# Side-chain swaps in a nanobody against a phage tail assembly chaperone

The starting design was a nanobody (VHH) modelled against a Burkholderiales phage tail assembly chaperone protein (E, or 41 or 14).

Target sequence: MTSTTPPTAATVEEATTPAPADNTIILDTPLQRGTTTIAEITLRKPSAGELRGLSLQRLHQADTDEILKLLPRITTPTLTPPECARLDPADLSEAGGHIISFLLKKAVRESVLQTA

Starting nanobody: EVQLLESGGGEVQPGGSLRLSCAASGFTVGDNFMSWYRQAPGKQREWVSYISDEGVTGYAESVKGRFTISRDNAKNTLYLQMSSLRAEDTAVYYCAKILDIRYIFRYYEDKGVWGQGTLVTVKP

Computed backbone of the complex, before any changes:
């Protein structure tokens, strides 16, 4: 029953890349670690201790410096600060969205993570 | 049904100002994460600004300090006040209701409900 959207279903112009598994980012620009290529990273919800030294307000605002400080603490595989600094800006931006979702109370998060 | 209608675009000189509006129907702007995106000729649509259901705002670095997102819940309308406009701000601006906050900072067609856009042209 779709009244407002074109045939919703992945009928047509579905995004060229399907959304990855929860909180996994497929890197537009893979990172090189020696002979190993890191093509994706997974973000996990930080503990309060892992937020030490960071501003929650700046994280909510997608502040680049704040995101870069947090990523080494919550990525799998664990990225070093220099590796985070080399991320494609689009990949960094996507990480920011996941980070904001971790900071939301459960009720709010459920209302903004639902998809049709 | 959810609908978004942007307005307020036009031509402006560098350094000028414009205010974009996005009239929403079918949902309450104040209960949702709302965002502006823009798409310059030949480029991918990019995030510009958001406002959360609690009024927290965020801005892309390229517009921080020059653009202000706001809303009027009584009119169910989202706004983008643009000032100190530059040639690189020329784009079609889109209003969006965010369906999945994790993907707010990248453009994904199926992660938002979009308006048709309003053109902003900053003359060289």
């Amino acid at each position: 029953m779709t009244s407002t959207t074109p045939p919703t279903a992945a009928t047509v112009e579905e995004a060229t890349t399907p959304a990855p598994a929860d909180n996994t980012i497929i890197l537009d620009t893979p990172l090189q670690r020696g002979t190993t290529t890191i093509a994706e990273i997974t973000l996990r919800k930080p503990s309060a201790g892992e937020l030490r030294g960071l501003s929650l307000q700046r994280l909510h605002q997608a502040d680049t410096d704040e995101i870069l400080k947090l990523l080494p603490r919550i990525t799998t595989p664990t990225l070093t600060p220099p590796e985070c600094a080399r991320l494609d800006p689009a990949d960094l931006s996507e990480a920011g969205g996941h980070i904001i979702s971790f900071l939301l109370k459960k009720a709010v998060r459920e209302s903004v993570l639902q998809t049709a | 049904e959810v609908q978004l209608l942007e307005s307020g675009g036009g031509e402006v000189q560098p350094g000028g100002s414009l205010r974009l509006s996005c009239a929403a129907s079918g949902f309450t702007v104040g209960d949702n994460f709302m965002s502006w995106y823009r798409q310059a000729p030949g480029k991918q649509r990019e995030w510009v600004s958001y406002i959360s259901d609690e009024g927290v705002t965020g801005y892309a670095e390229s517009v921080k300090g020059r653009f202000t997102i706001s809303r009027d819940n009584a009119k169910n309308t989202l706004y983008l006040q643009m000032s100190s406009l530059r040639a690189e701000d020329t784009a079609v601006y889109y209003c969006a209701k965010i369906l999945d906050i994790r993907y707010i900072f990248r453009y994904y067609e199926d992660k938002g409900v979009w308006g048709q856009g309003t053109l902003v042209t900053v003359k060289p």

Residues are numbered sequentially along each chain, without an antibody numbering scheme. All structures and effects were computed rather than measured, and real binding may differ.

The nanobody sat on the target mainly through CDR3. Its I101 and F105 lay against a helix around target I100, while its R102 and R106 formed salt bridges with acidic side chains. F33 in CDR1 and Y50 in CDR2 extended the interface. Each mutant was compared with its parent, the best design up to that point.

## 1. R102S

The R102S mutant showed greatly reduced predicted binding. Binder R102 had formed a salt bridge with target D22 and rested against target H98 and L113. Serine is probably too short to replace these contacts, and the mutant could not be placed reliably.

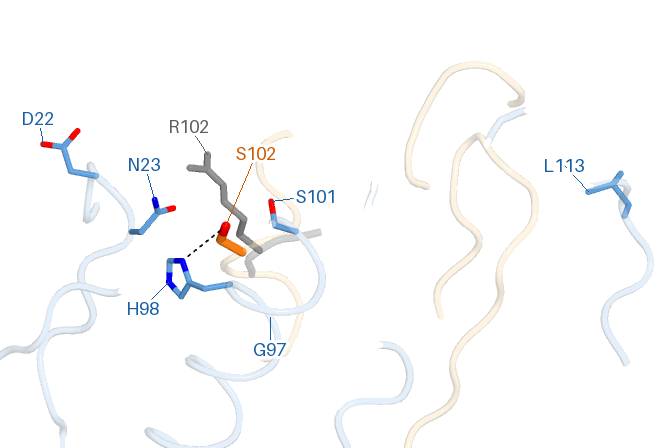
R102S near target D22, H98 and L113, with the old side chain gray, the new one orange and target residues blue. Dashes in these pictures mark polar contacts in a single prediction; the text follows the consensus of the predictions, so the two can differ.

## 2. F33L

F33L was expected to weaken binding. The CDR1 phenylalanine had covered target L104 and V112, whereas leucine left the binding mode uncertain. This nonpolar patch may need the broader surface of a ring.

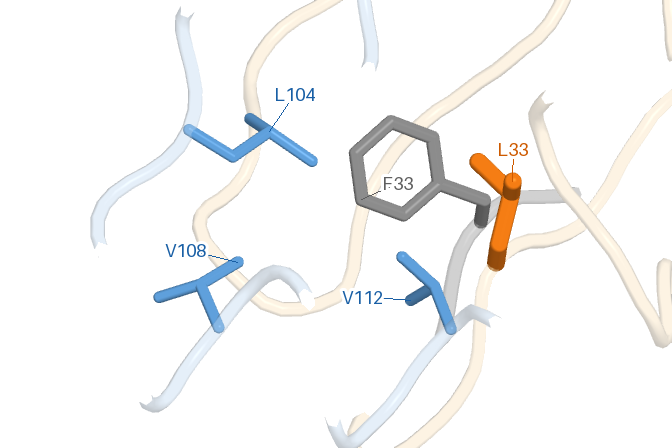
F33L beside target L104, V108 and V112.

## 3. Y59L/R102G

Per the model, Y59L/R102G lowered affinity sharply. Y59 in CDR2 had only grazed target Q61, but glycine removed the CDR3 side chain that reached target D22, H98 and L113. No dependable complex emerged. Losing the arginine was the likelier cause, although the swaps were not separated.

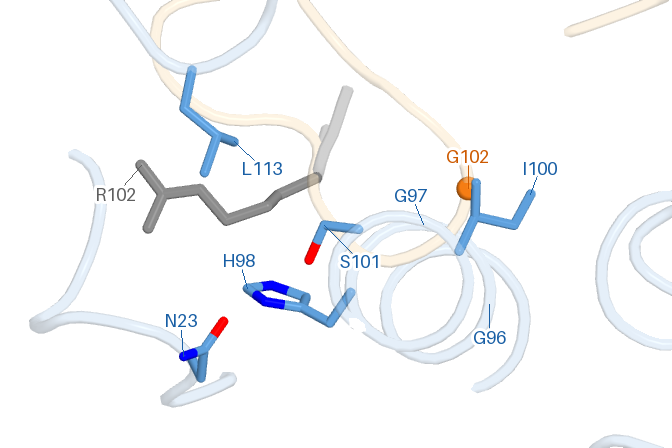
R102G, laid onto the parent's pose, near target H98, S101 and L113.

## 4. D100L

With D100L, the nanobody was predicted to bind far less readily. The CDR3 aspartate had leaned on target L113, yet leucine, seemingly a natural partner for that residue, gave no well-defined arrangement. The aspartate may have helped to shape the loop.

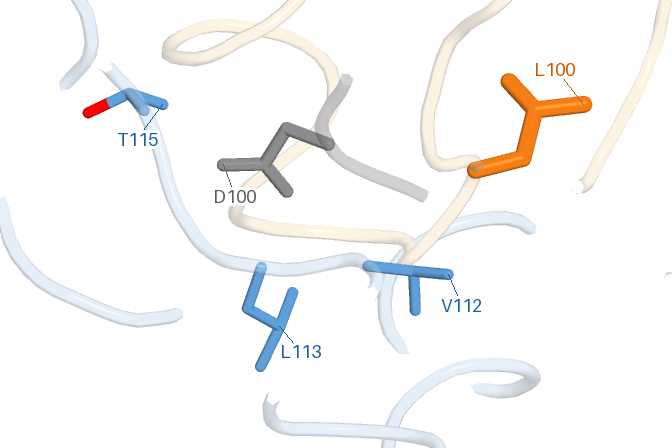
D100L, superimposed on the parent's pose, with target V112, L113 and T115.

## 5. D110L

The D110L mutant showed much poorer modelled binding. D110 in CDR3 had made no lasting contact with the target, and the mutant's placement was uncertain. The contacts did not explain the loss, though an effect on loop conformation was possible.

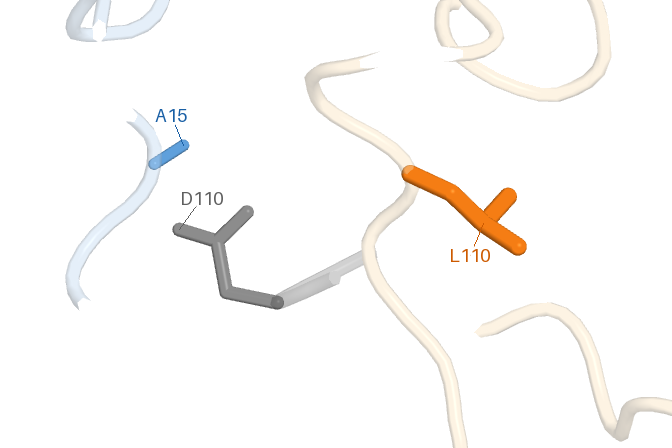
D110L, overlaid on the parent's pose, with target A15.

## 6. R102K

The prediction for R102K was weaker binding. Lysine kept the positive charge that had paired with target D22, but the nanobody no longer settled convincingly on the target. Charge alone therefore seemed insufficient, and arginine's longer reach and flat guanidinium group may fit better against target H98 and L113.

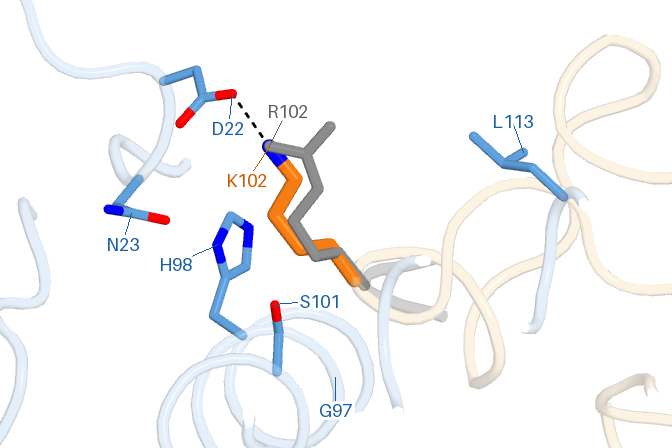
R102K near target D22, H98 and L113.

## 7. D53S

According to the model, D53S boosted affinity greatly, and this mutant became the parent. Aspartate and serine at this CDR2 position both merely brushed target V108, so no new contact explained the gain. Removing a charge beside a nonpolar surface may have lowered the cost of shedding water there.

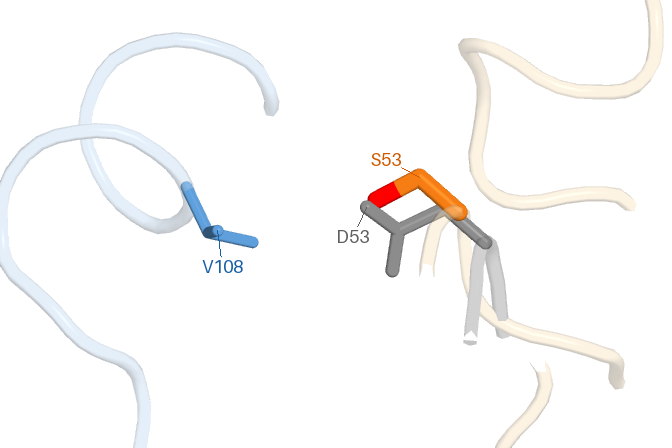
D53S beside target V108.

## 8. V56I/T57I

Carrying V56I/T57I, the nanobody was predicted to bind more readily, and both CDR2 swaps were kept. Binder I56 packed against target H60, which valine had scarcely reached, while position 57 stayed at the fringe of target Q61. Binder E54 also gained contact with target V108. The extra carbon at position 56 plausibly filled a gap, but neither swap was tested alone.

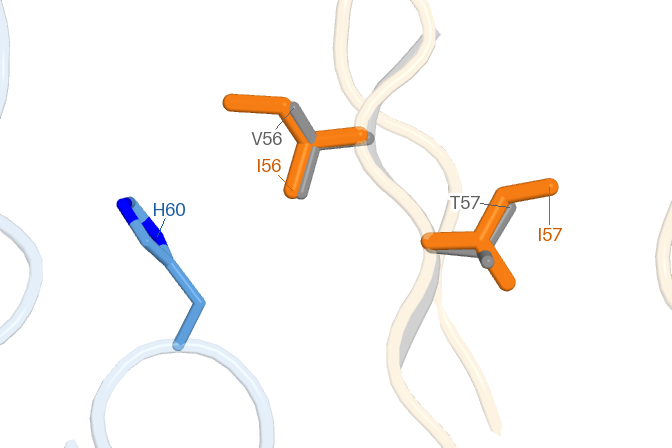
V56I/T57I with target H60.

## 9. I101M

The I101M mutant showed a large drop in computed binding. Binder I101 had nestled among target I100, S101 and V112, with a backbone-to-backbone hydrogen bond to the last. Methionine met target I100 and L104 instead, and the nanobody shifted. The hydrogen bond disappeared, as did neighbouring CDR3 contacts with target L113 and Q114. Branched isoleucine may have held the loop in register better than flexible methionine could.

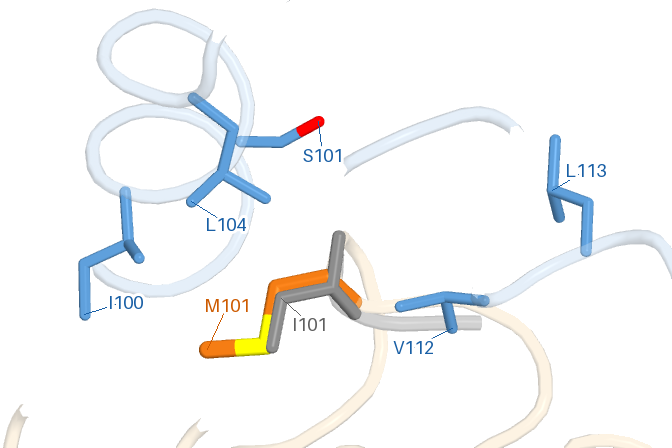
I101M among target I100, S101, L104 and V112.

## 10. I57Q

I57Q was predicted to weaken binding. Both side chains only skimmed target Q61, but binder E54 lost its contact with target V108, and binder R106 lost its salt bridge to target D91. The effect thus appeared indirect, perhaps arising from the way CDR2 was seated.

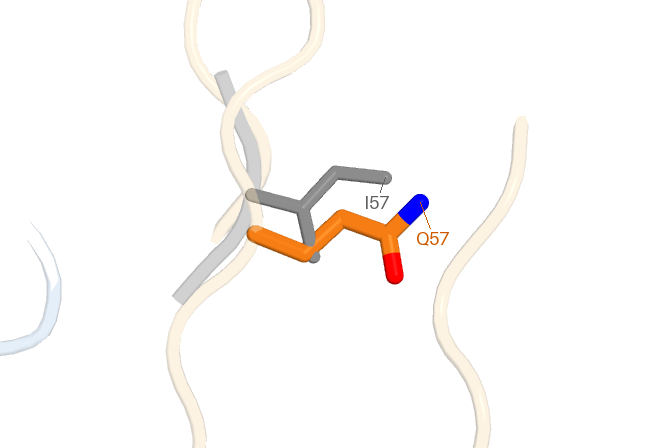
I57Q, with no target residue close enough to be drawn.

## 11. R106N

Per the model, R106N raised affinity, and it was carried forward. The CDR3 arginine had formed salt bridges with target D28, D91 and E94. Asparagine gave these up, hydrogen-bonding to the backbone of target A90 and E94 and lying against target S93 and E94. Exposed salt bridges often contribute little, so a short polar group fitted closely to the helix may have been worth more.

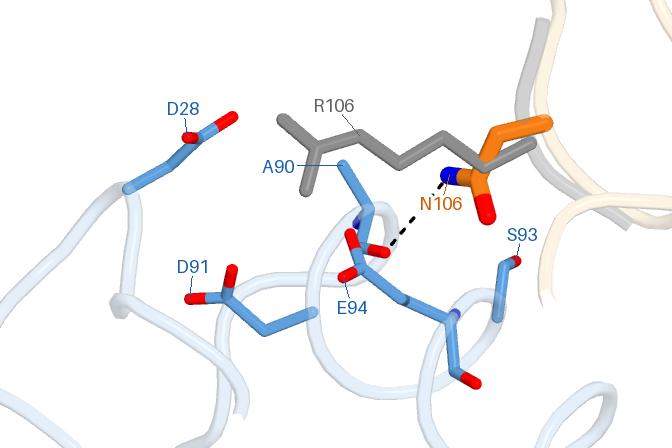
R106N with target D28, A90, D91, S93 and E94.

## 12. N106H

With N106H, the nanobody was expected to bind far less readily. Histidine lost the hydrogen bonds to the backbone of target A90 and E94 and made only glancing contact with target A90 and S93. Its bulkier ring presumably could not reproduce the geometry of the amide.

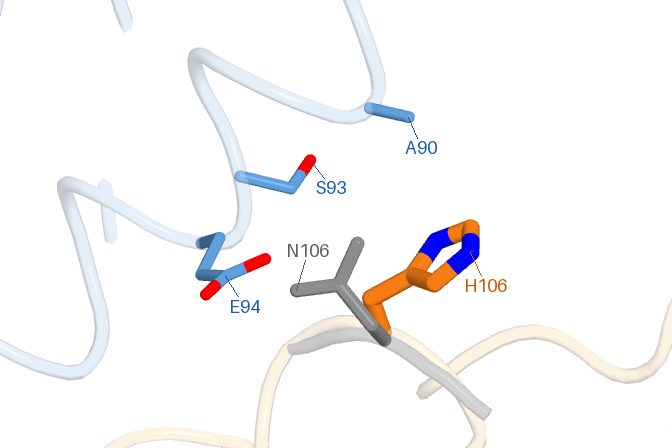
N106H beside target A90, S93 and E94.

## 13. F105W/N106Y

The F105W/N106Y mutant showed strongly reduced predicted binding. Binder F105 had spanned target A62, S93, G96, G97 and I100, and tryptophan lost the last two. Tyrosine touched target A90 without asparagine's hydrogen bonds, and binder Y108 lost its hydrogen bond to target E94. The larger rings may have crowded the loop away from the helix, although their separate effects were unknown.

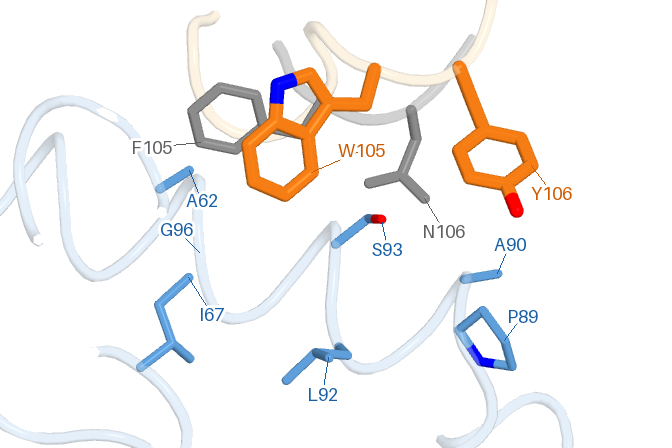
F105W/N106Y near target A62, A90, S93 and G96.

## 14. R102K/N106R

R102K/N106R was computed to weaken binding severely. In this parent, binder R102 lay against target H98 and L113 without its earlier salt bridge, and lysine kept only the histidine contact. Arginine at binder position 106 traded the backbone hydrogen bonds for salt bridges to target D28 and E94. Binder I101 gained contact with target R109, but binder L99 and D100 let go of target Q114. Both incoming residues had fared worse in single comparisons, so both probably contributed.

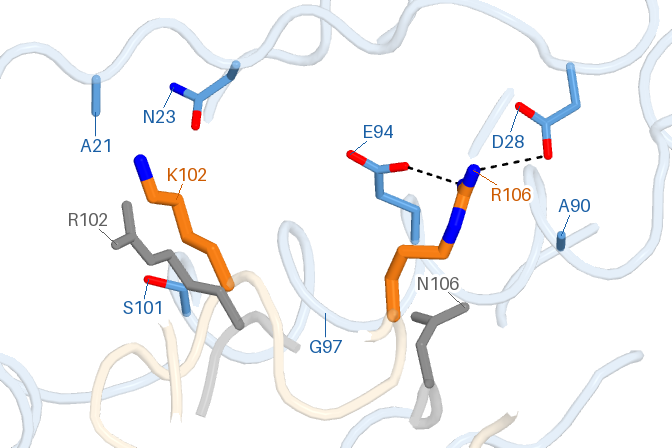
R102K/N106R with target D28, A90, E94, G97 and S101.

## 15. D100L

In the model, D100L on the current parent lowered affinity steeply. The aspartate now touched target L113 and Q114 and hydrogen-bonded to the backbone of the latter. Leucine again yielded no trustworthy placement, suggesting that both backgrounds needed the small polar side chain.

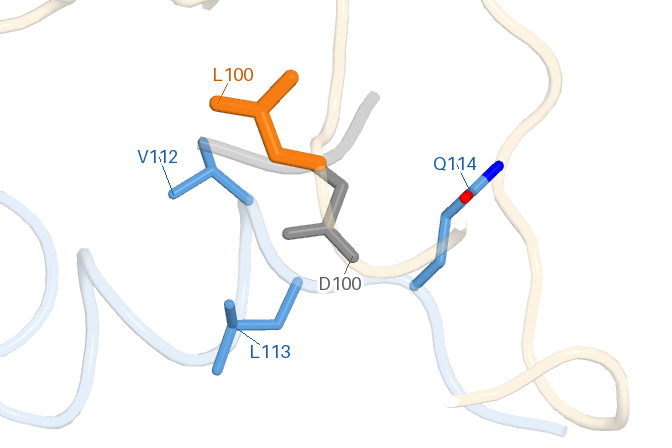
D100L, laid onto the parent's pose, beside target V112, L113 and Q114.

## 16. I101L/R102K

Given I101L/R102K, the nanobody was predicted to bind much less readily. Leucine sat loosely near target G97, S101, L104 and V112, without isoleucine's backbone hydrogen bond, and lysine retained only target H98. Binder F33 lost contact with target V108, while binder D100 lost its packing against target L113 and its hydrogen bond to target Q114. Shape apparently mattered even with charge and hydrophobicity preserved, though the loss could not be assigned to one swap.

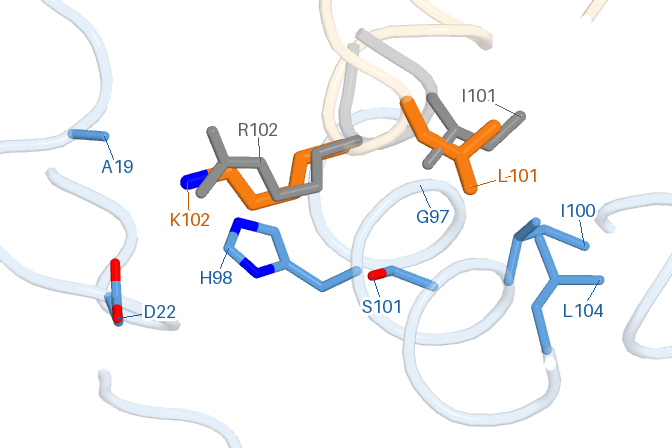
I101L/R102K near target G97, H98, I100, S101 and L104.

## The best design and what the target favored

The best design was mutant 11, which carried D53S/V56I/T57I/R106N. It was predicted to bind far better than the starting design, and its interface was modelled with confidence.

Final nanobody: EVQLLESGGGEVQPGGSLRLSCAASGFTVGDNFMSWYRQAPGKQREWVSYISSEGIIGYAESVKGRFTISRDNAKNTLYLQMSSLRAEDTAVYYCAKILDIRYIFNYYEDKGVWGQGTLVTVKP

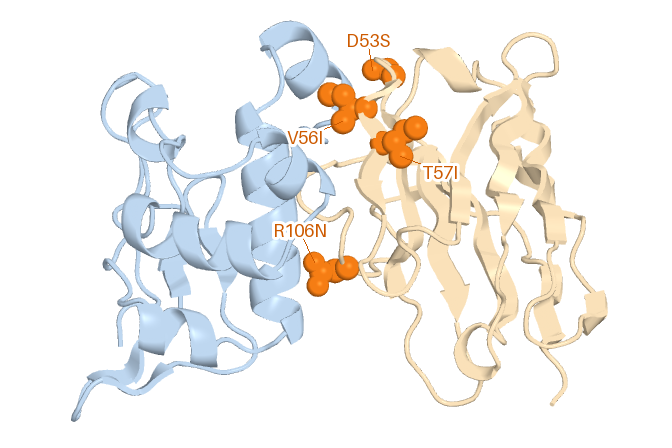
The whole final complex, with the target pale blue, the binder pale orange and the side chains that differ from the start as orange spheres.

The predictions favored a CDR3 fitted closely to the target's A90–S101 helical surface and V112–Q114 segment. On the binder, this meant aspartate at 100, branched isoleucine at 101, full-length arginine at 102, phenylalanine at 105 and a compact amide at 106 to reach the target backbone. Around that core, they favored aromatic F33 over the nonpolar patch, a small neutral residue at 53, and the isoleucine pair at 56 and 57.

They disfavored leucine in place of binder D100 or D110, shorter side chains at 102, and rings at 106. Even conservative swaps such as F33L, I101M and R102K lowered predicted binding, so precise shape appeared to matter more to this target than general hydrophobicity or charge.